# Designing a nanobody against Aerococcus glycine cleavage H-protein

Target H-protein: MEKVYTDNGLWLTQTADKQVIIGLSKAGQEEFGDISFINYLVDQDLVAGEAFVSIEAEKAVTDILAPLSGKLVGKNEKAEGTPTDLNSDKDNLNWLVAVEPSSAFDPTTFKPEETK

Starting nanobody, numbered sequentially like the target: QVQLVESGGGSVQAGGSLRLSCAASGKIGSMDSLGWFRQAPGKEREGVAALRVGSGSTYYADSVKGRFTVSLDNAKNTVYLQMNSLKPEDTALYYCAAVKQKGVDPLNPEWYDYWGQGTQVTVSA

All structures and binding effects here are computed rather than measured.

## 1. Position 32

The starting binder has no reliable pose, so its contacts are unknown. How does replacing D with N at position 32, in CDR1, change binding?

Result: It greatly boosts predicted binding, and this mutant becomes the incumbent, the design on which the next replacement is made. N32 makes no consistent target contact, so direct contacts do not explain the gain.

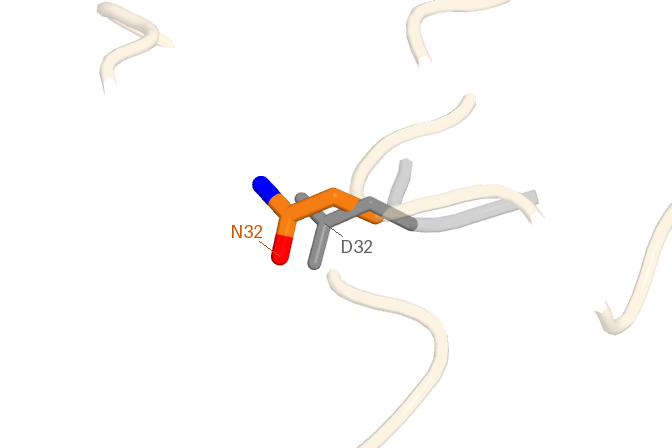
D to N at position 32, old side chain gray and new orange, with no target residue (otherwise blue) near enough to draw. Each close-up shows one of several predicted models, with close polar atoms joined by dashes; a bond that most other predictions lack is treated as absent in the text.

## 2. Positions 54 and 102

Binder G54 (CDR2) has no regular partner, while K102 (CDR3) rests against target G74. Imagine G to S at position 54 and K to S at position 102. How would affinity compare?

Result: Predicted affinity is higher, and both replacements are kept. S54 still lacks a partner, and S102 grazes target V73, G74, K75 and W95. A small, neutral residue may suit the surroundings of K75 better than lysine, but neither replacement is tested alone.

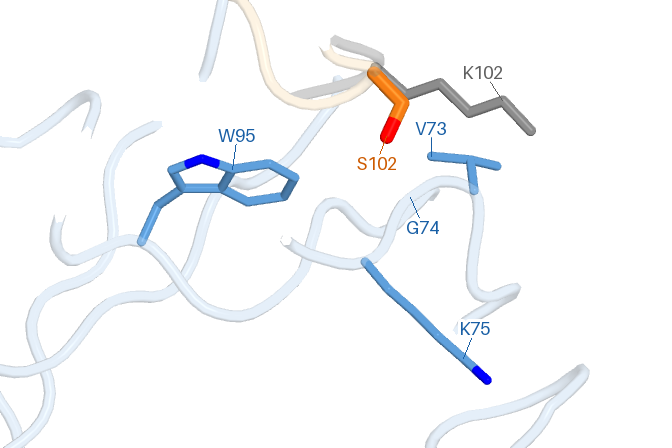
K to S at position 102, with target V73, G74, K75 and W95.

## 3. Position 107

Binder L107 (CDR3) lies against target A16. Is binding tighter, looser or the same with L to I at position 107?

Result: About the same in the prediction, so the incumbent stays. Isoleucine, similarly hydrophobic, keeps the A16 contact. Binder Q101 gains a hydrogen bond to target W95 without evident benefit.

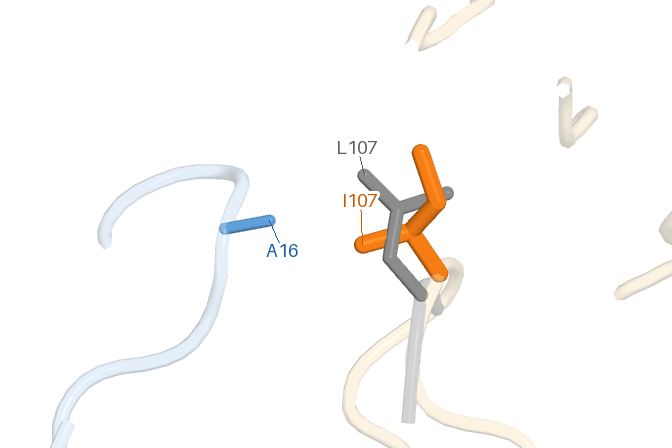
L to I at position 107, with target A16.

## 4. Position 102

Binder S102 brushes target V73, G74, K75 and W95. Could S to P at position 102 strengthen binding?

Result: No, predicted binding falls sharply, and S102 stays. The mutant has no reliable pose. Proline restricts the backbone and removes both its NH and serine's hydroxyl, which may disturb CDR3.

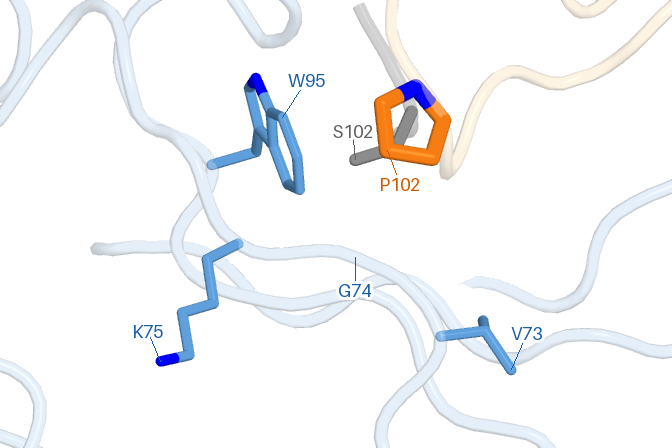
S to P at position 102, with target V73, G74, K75 and W95.

## 5. Positions 52 and 110

Binder R52 (CDR2) forms a salt bridge with target D17 and a hydrogen bond to Q19. Binder E110 (CDR3) sits near target D91, its backbone hydrogen bonding to N92. What do R to H at position 52 and E to D at position 110 do?

Result: They severely erode predicted binding and are dropped. D110 keeps the backbone bond, while H52 manages only a hydrogen bond to D17. The shorter, mostly neutral histidine is the likelier cause, though the two effects are not separated.

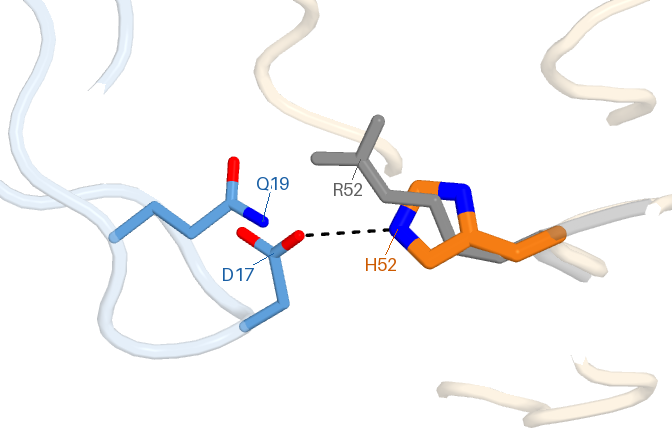
R to H at position 52, with target D17 and Q19.

## 6. Position 110

Binder E110 and nearby target D91 are both negative. Picture a mutant differing only by E to Q at position 110. How would its affinity compare?

Result: Modelled affinity is roughly unchanged, and E110 stays. Q110 removes the charge pairing and keeps the backbone bond to target N92, suggesting that the repulsion costs little.

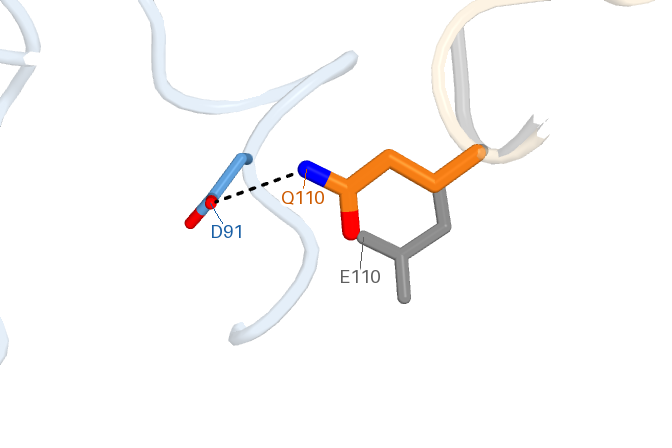
E to Q at position 110, with target D91.

## 7. Positions 33 and 107

Binder S33 (CDR1) has no lasting contact, and L107 meets target A16. What is your verdict on S to A at position 33 with L to Q at position 107?

Result: Predicted binding is tighter, making this the incumbent. A33 has no regular partner, and Q107 still meets A16. Elsewhere, binder Y59 settles against A16, while Q101 and S102 gain hydrogen bonds to target W95 and the K75 backbone, respectively. The pair may seat the loops better, but neither replacement can be credited alone.

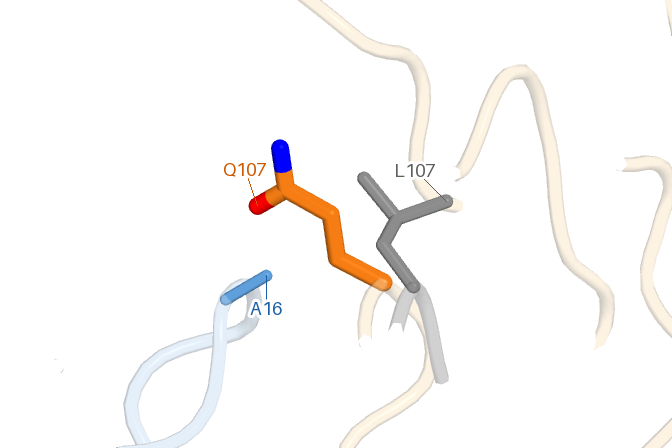
L to Q at position 107, with target A16.

## 8. Positions 103 and 110

Binder G103 (CDR3) skims target I21, W95 and A98, and binder E110 adjoins target D91 and N92. Could G to S at position 103 with E to R at position 110 improve binding?

Result: No, computed binding is far weaker, and the incumbent stays. Arginine could in principle pair with D91, yet no dependable pose emerges. Crowding at position 103 is one possible cause.

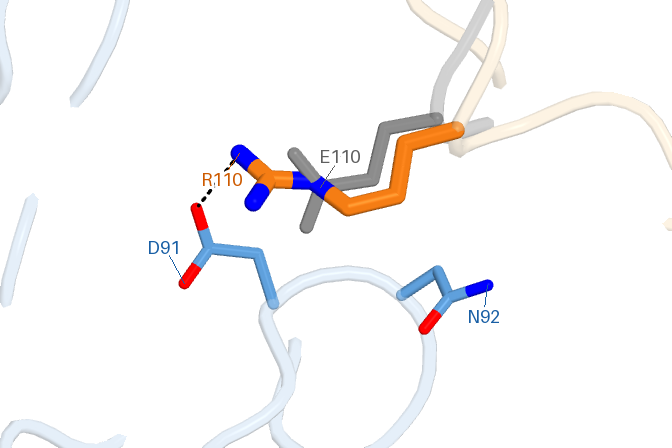
E to R at position 110, with target D91 and N92.

## 9. Positions 59 and 111

Binder Y59 (CDR2) touches target A16, and W111 (CDR3) nestles against target W11, I21, D91, N92 and W95. How do Y to D at position 59 and W to K at position 111 affect binding?

Result: They greatly weaken predicted binding, leave no trustworthy pose and are discarded. Both trade an aromatic ring for a charge, and losing tryptophan's broad contact plausibly matters more.

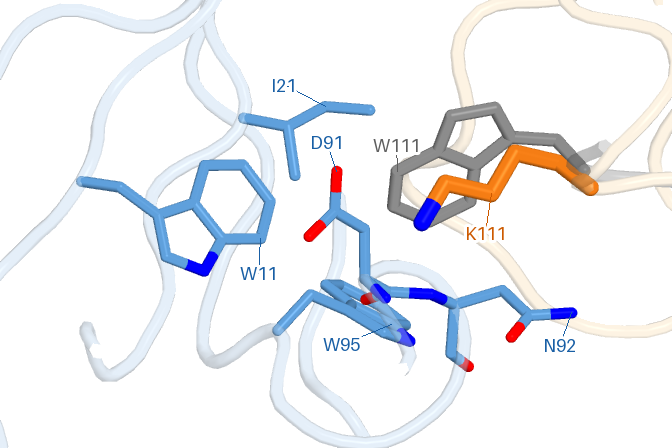
W to K at position 111, overlaid on the earlier pose, with target W11, I21, D91, N92 and W95.

## 10. Positions 52 and 59

Binder R52 engages target D17 and Q19, and binder Y59 meets target A16. Suppose we make R to D at position 52 and Y to F at position 59. Where would affinity stand?

Result: Predicted affinity is far lower, the pose is uncertain, and the incumbent stays. Phenylalanine keeps the ring, so suspicion falls on placing a negative charge by D17.

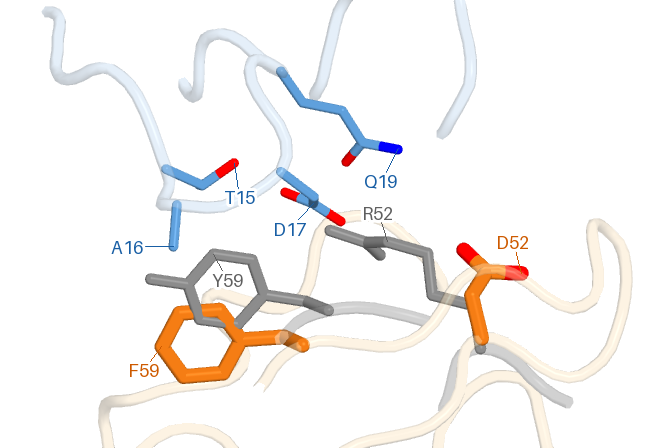
R to D at position 52 and Y to F at position 59, with target T15, A16, D17 and Q19.

## 11. Positions 59 and 106

Binder Y59 and P106 (CDR3) rest on target A16 and D17, respectively. Do Y to R at position 59 and P to E at position 106 tighten binding, loosen it or leave it alone?

Result: Modelled binding is much looser, so neither is kept. Both new residues touch A16 and D17 and hydrogen bond to the target backbone. However, E106 brings negative charge near D17, and binder D105 loses its bond to the A16 backbone. These costs may outweigh the added contacts.

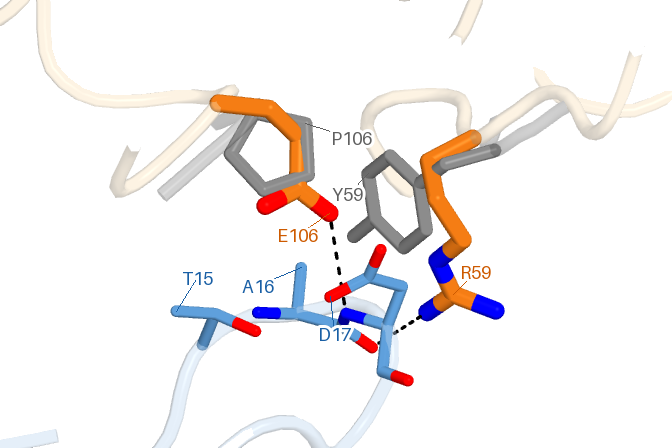
Y to R at position 59 and P to E at position 106, with target T15, A16 and D17.

## 12. Positions 102 and 111

Binder S102 bonds to the backbone of target K75, and W111 covers the patch around target W95. Might S to W at position 102 with W to L at position 111 raise affinity?

Result: No, predicted affinity drops steeply, no clear pose forms, and the incumbent stays. Tryptophan may be too bulky at 102, leucine too small at 111, or both.

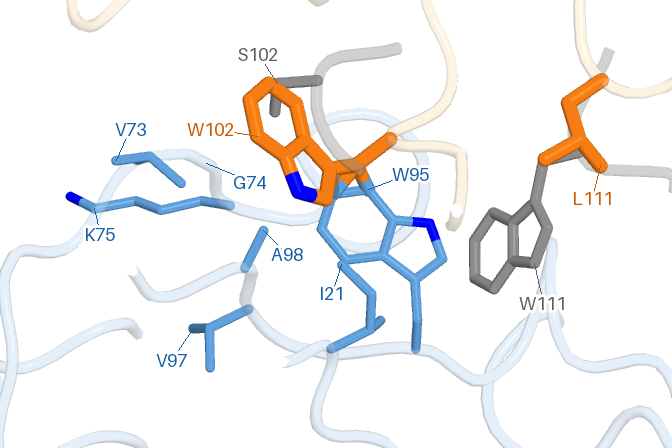
S to W at position 102 and W to L at position 111, with target residues including I21, K75 and W95.

## 13. Positions 103 and 113

In CDR3, G103 lightly touches target I21, W95 and A98, and D113 just reaches target N92. What follows from G to L at position 103 and D to L at position 113?

Result: Predicted binding suffers badly, and both are dropped. With no reliable pose, the cause is unclear, though leucine may not fit where glycine does.

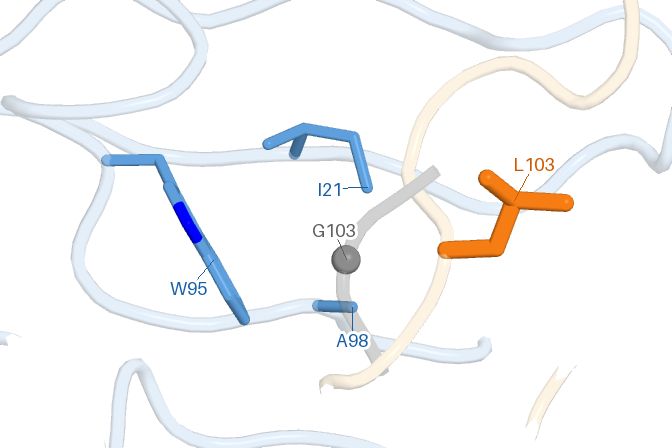
G to L at position 103, with target I21, W95 and A98.

## 14. Position 106

Binder P106 leans on target D17. Imagine only P to A at position 106. How would affinity compare with the incumbent's?

Result: Computed affinity is much lower, so P106 stays. A106 makes no lasting contact, binder D105 loses its bond to target A16, and binder E110 no longer sits near target D91. Proline's ring probably shapes the loop as well as supplying contact.

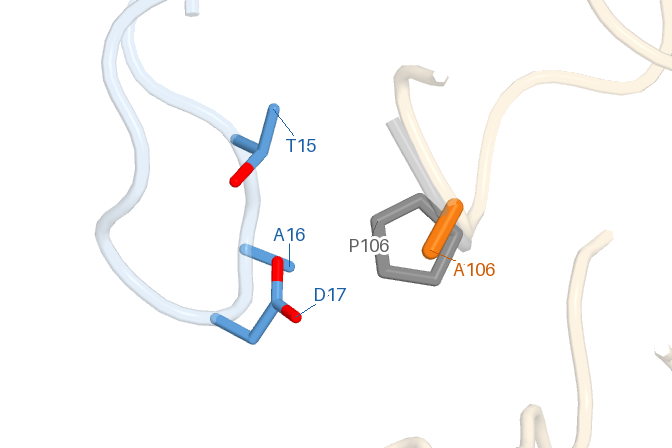
P to A at position 106, with target T15, A16 and D17.

## 15. Positions 103 and 105

Binder G103 skims target I21, W95 and A98, while D105 (CDR3) touches target T15 and bonds to the A16 backbone. How do you judge G to L at position 103 with D to G at position 105?

Result: Predicted binding is far looser, with no settled pose, and the incumbent stays. Added bulk at 103 or the missing aspartate side chain could each be responsible.

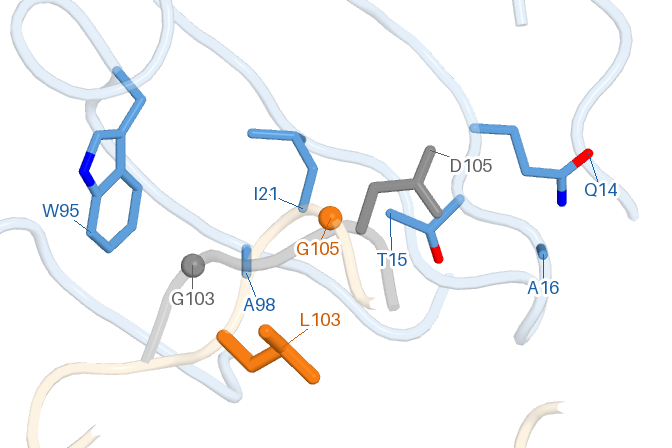
G to L at position 103 and D to G at position 105, with target residues including T15, A16, I21 and W95.

## 16. Positions 102 and 105

Binder S102 and D105 bond to the target backbone at K75 and A16, respectively. Could S to A at position 102 with D to G at position 105 help?

Result: No, expected binding is greatly reduced, and both are discarded. The mutant cannot be placed reliably, perhaps because neither position retains a side chain able to hydrogen bond.

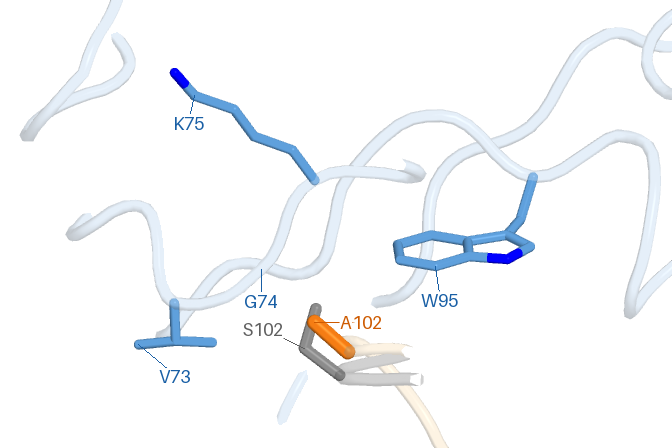
S to A at position 102, with target V73, G74, K75 and W95.

## 17. Position 103

Binder G103 makes only glancing contact with target I21, W95 and A98. How does G to F at position 103 change binding?

Result: It strongly erodes predicted binding, so G103 stays. F103 presses against target T15, Q19, I21, W95 and A98, but binder R52 loses its bond to Q19, and binder Q101 loses both its bond and its packing with W95. The ring seems to displace more useful interactions.

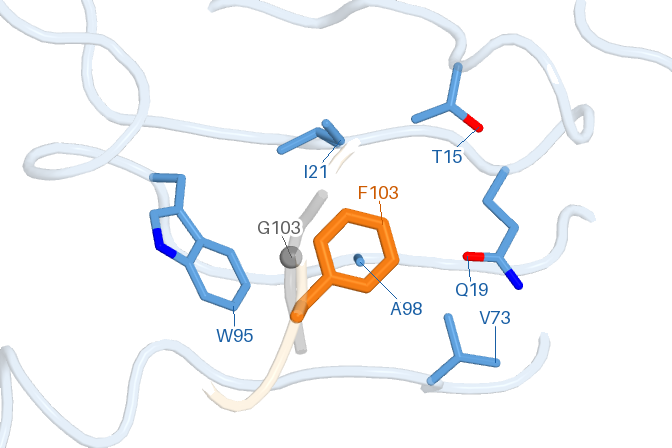
G to F at position 103, with target T15, Q19, I21, V73, W95 and A98.

## What this target wants

The best design is mutant 7, predicted to bind far better than the start, with a confidently modelled interface. It carries N32, A33, S54, S102 and Q107.

Final sequence: QVQLVESGGGSVQAGGSLRLSCAASGKIGSMNALGWFRQAPGKEREGVAALRVSSGSTYYADSVKGRFTVSLDNAKNTVYLQMNSLKPEDTALYYCAAVKQSGVDPQNPEWYDYWGQGTQVTVSA

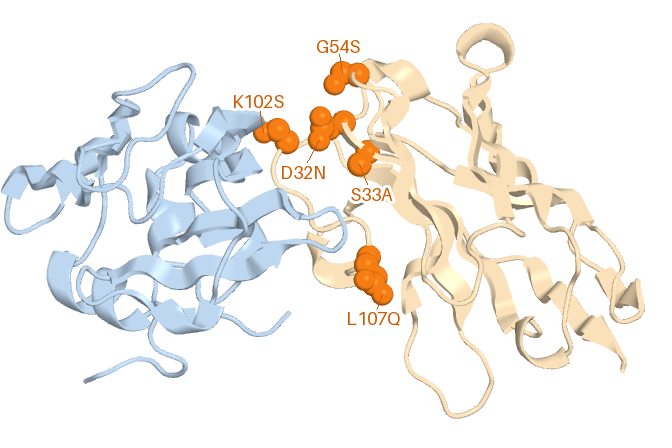
The final complex, target pale blue and binder pale orange, with side chains that differ from the start as orange spheres.

The predictions favor an interface carried by CDR3 with help from CDR2. They favor a long, positive side chain at binder position 52 for target D17 and Q19, and a large aromatic at 111 for the patch around target W11, I21 and W95, although both positions are changed only in paired replacements. Polar binder residues Q101, S102 and D105 supply hydrogen bonds to the target backbone, while Y59 and Q107 cover target A16.

Loop shape appears to matter too, with glycine preferred at binder position 103 and proline at 106. Asparagine is strongly favored over aspartate at 32 despite lacking a direct partner. Position 107 tolerates some variety, and 110 accepts glutamine.

The predictions argue against bulk at 103, proline at 102, negative charge near target D17, and new contacts gained at the expense of existing hydrogen bonds.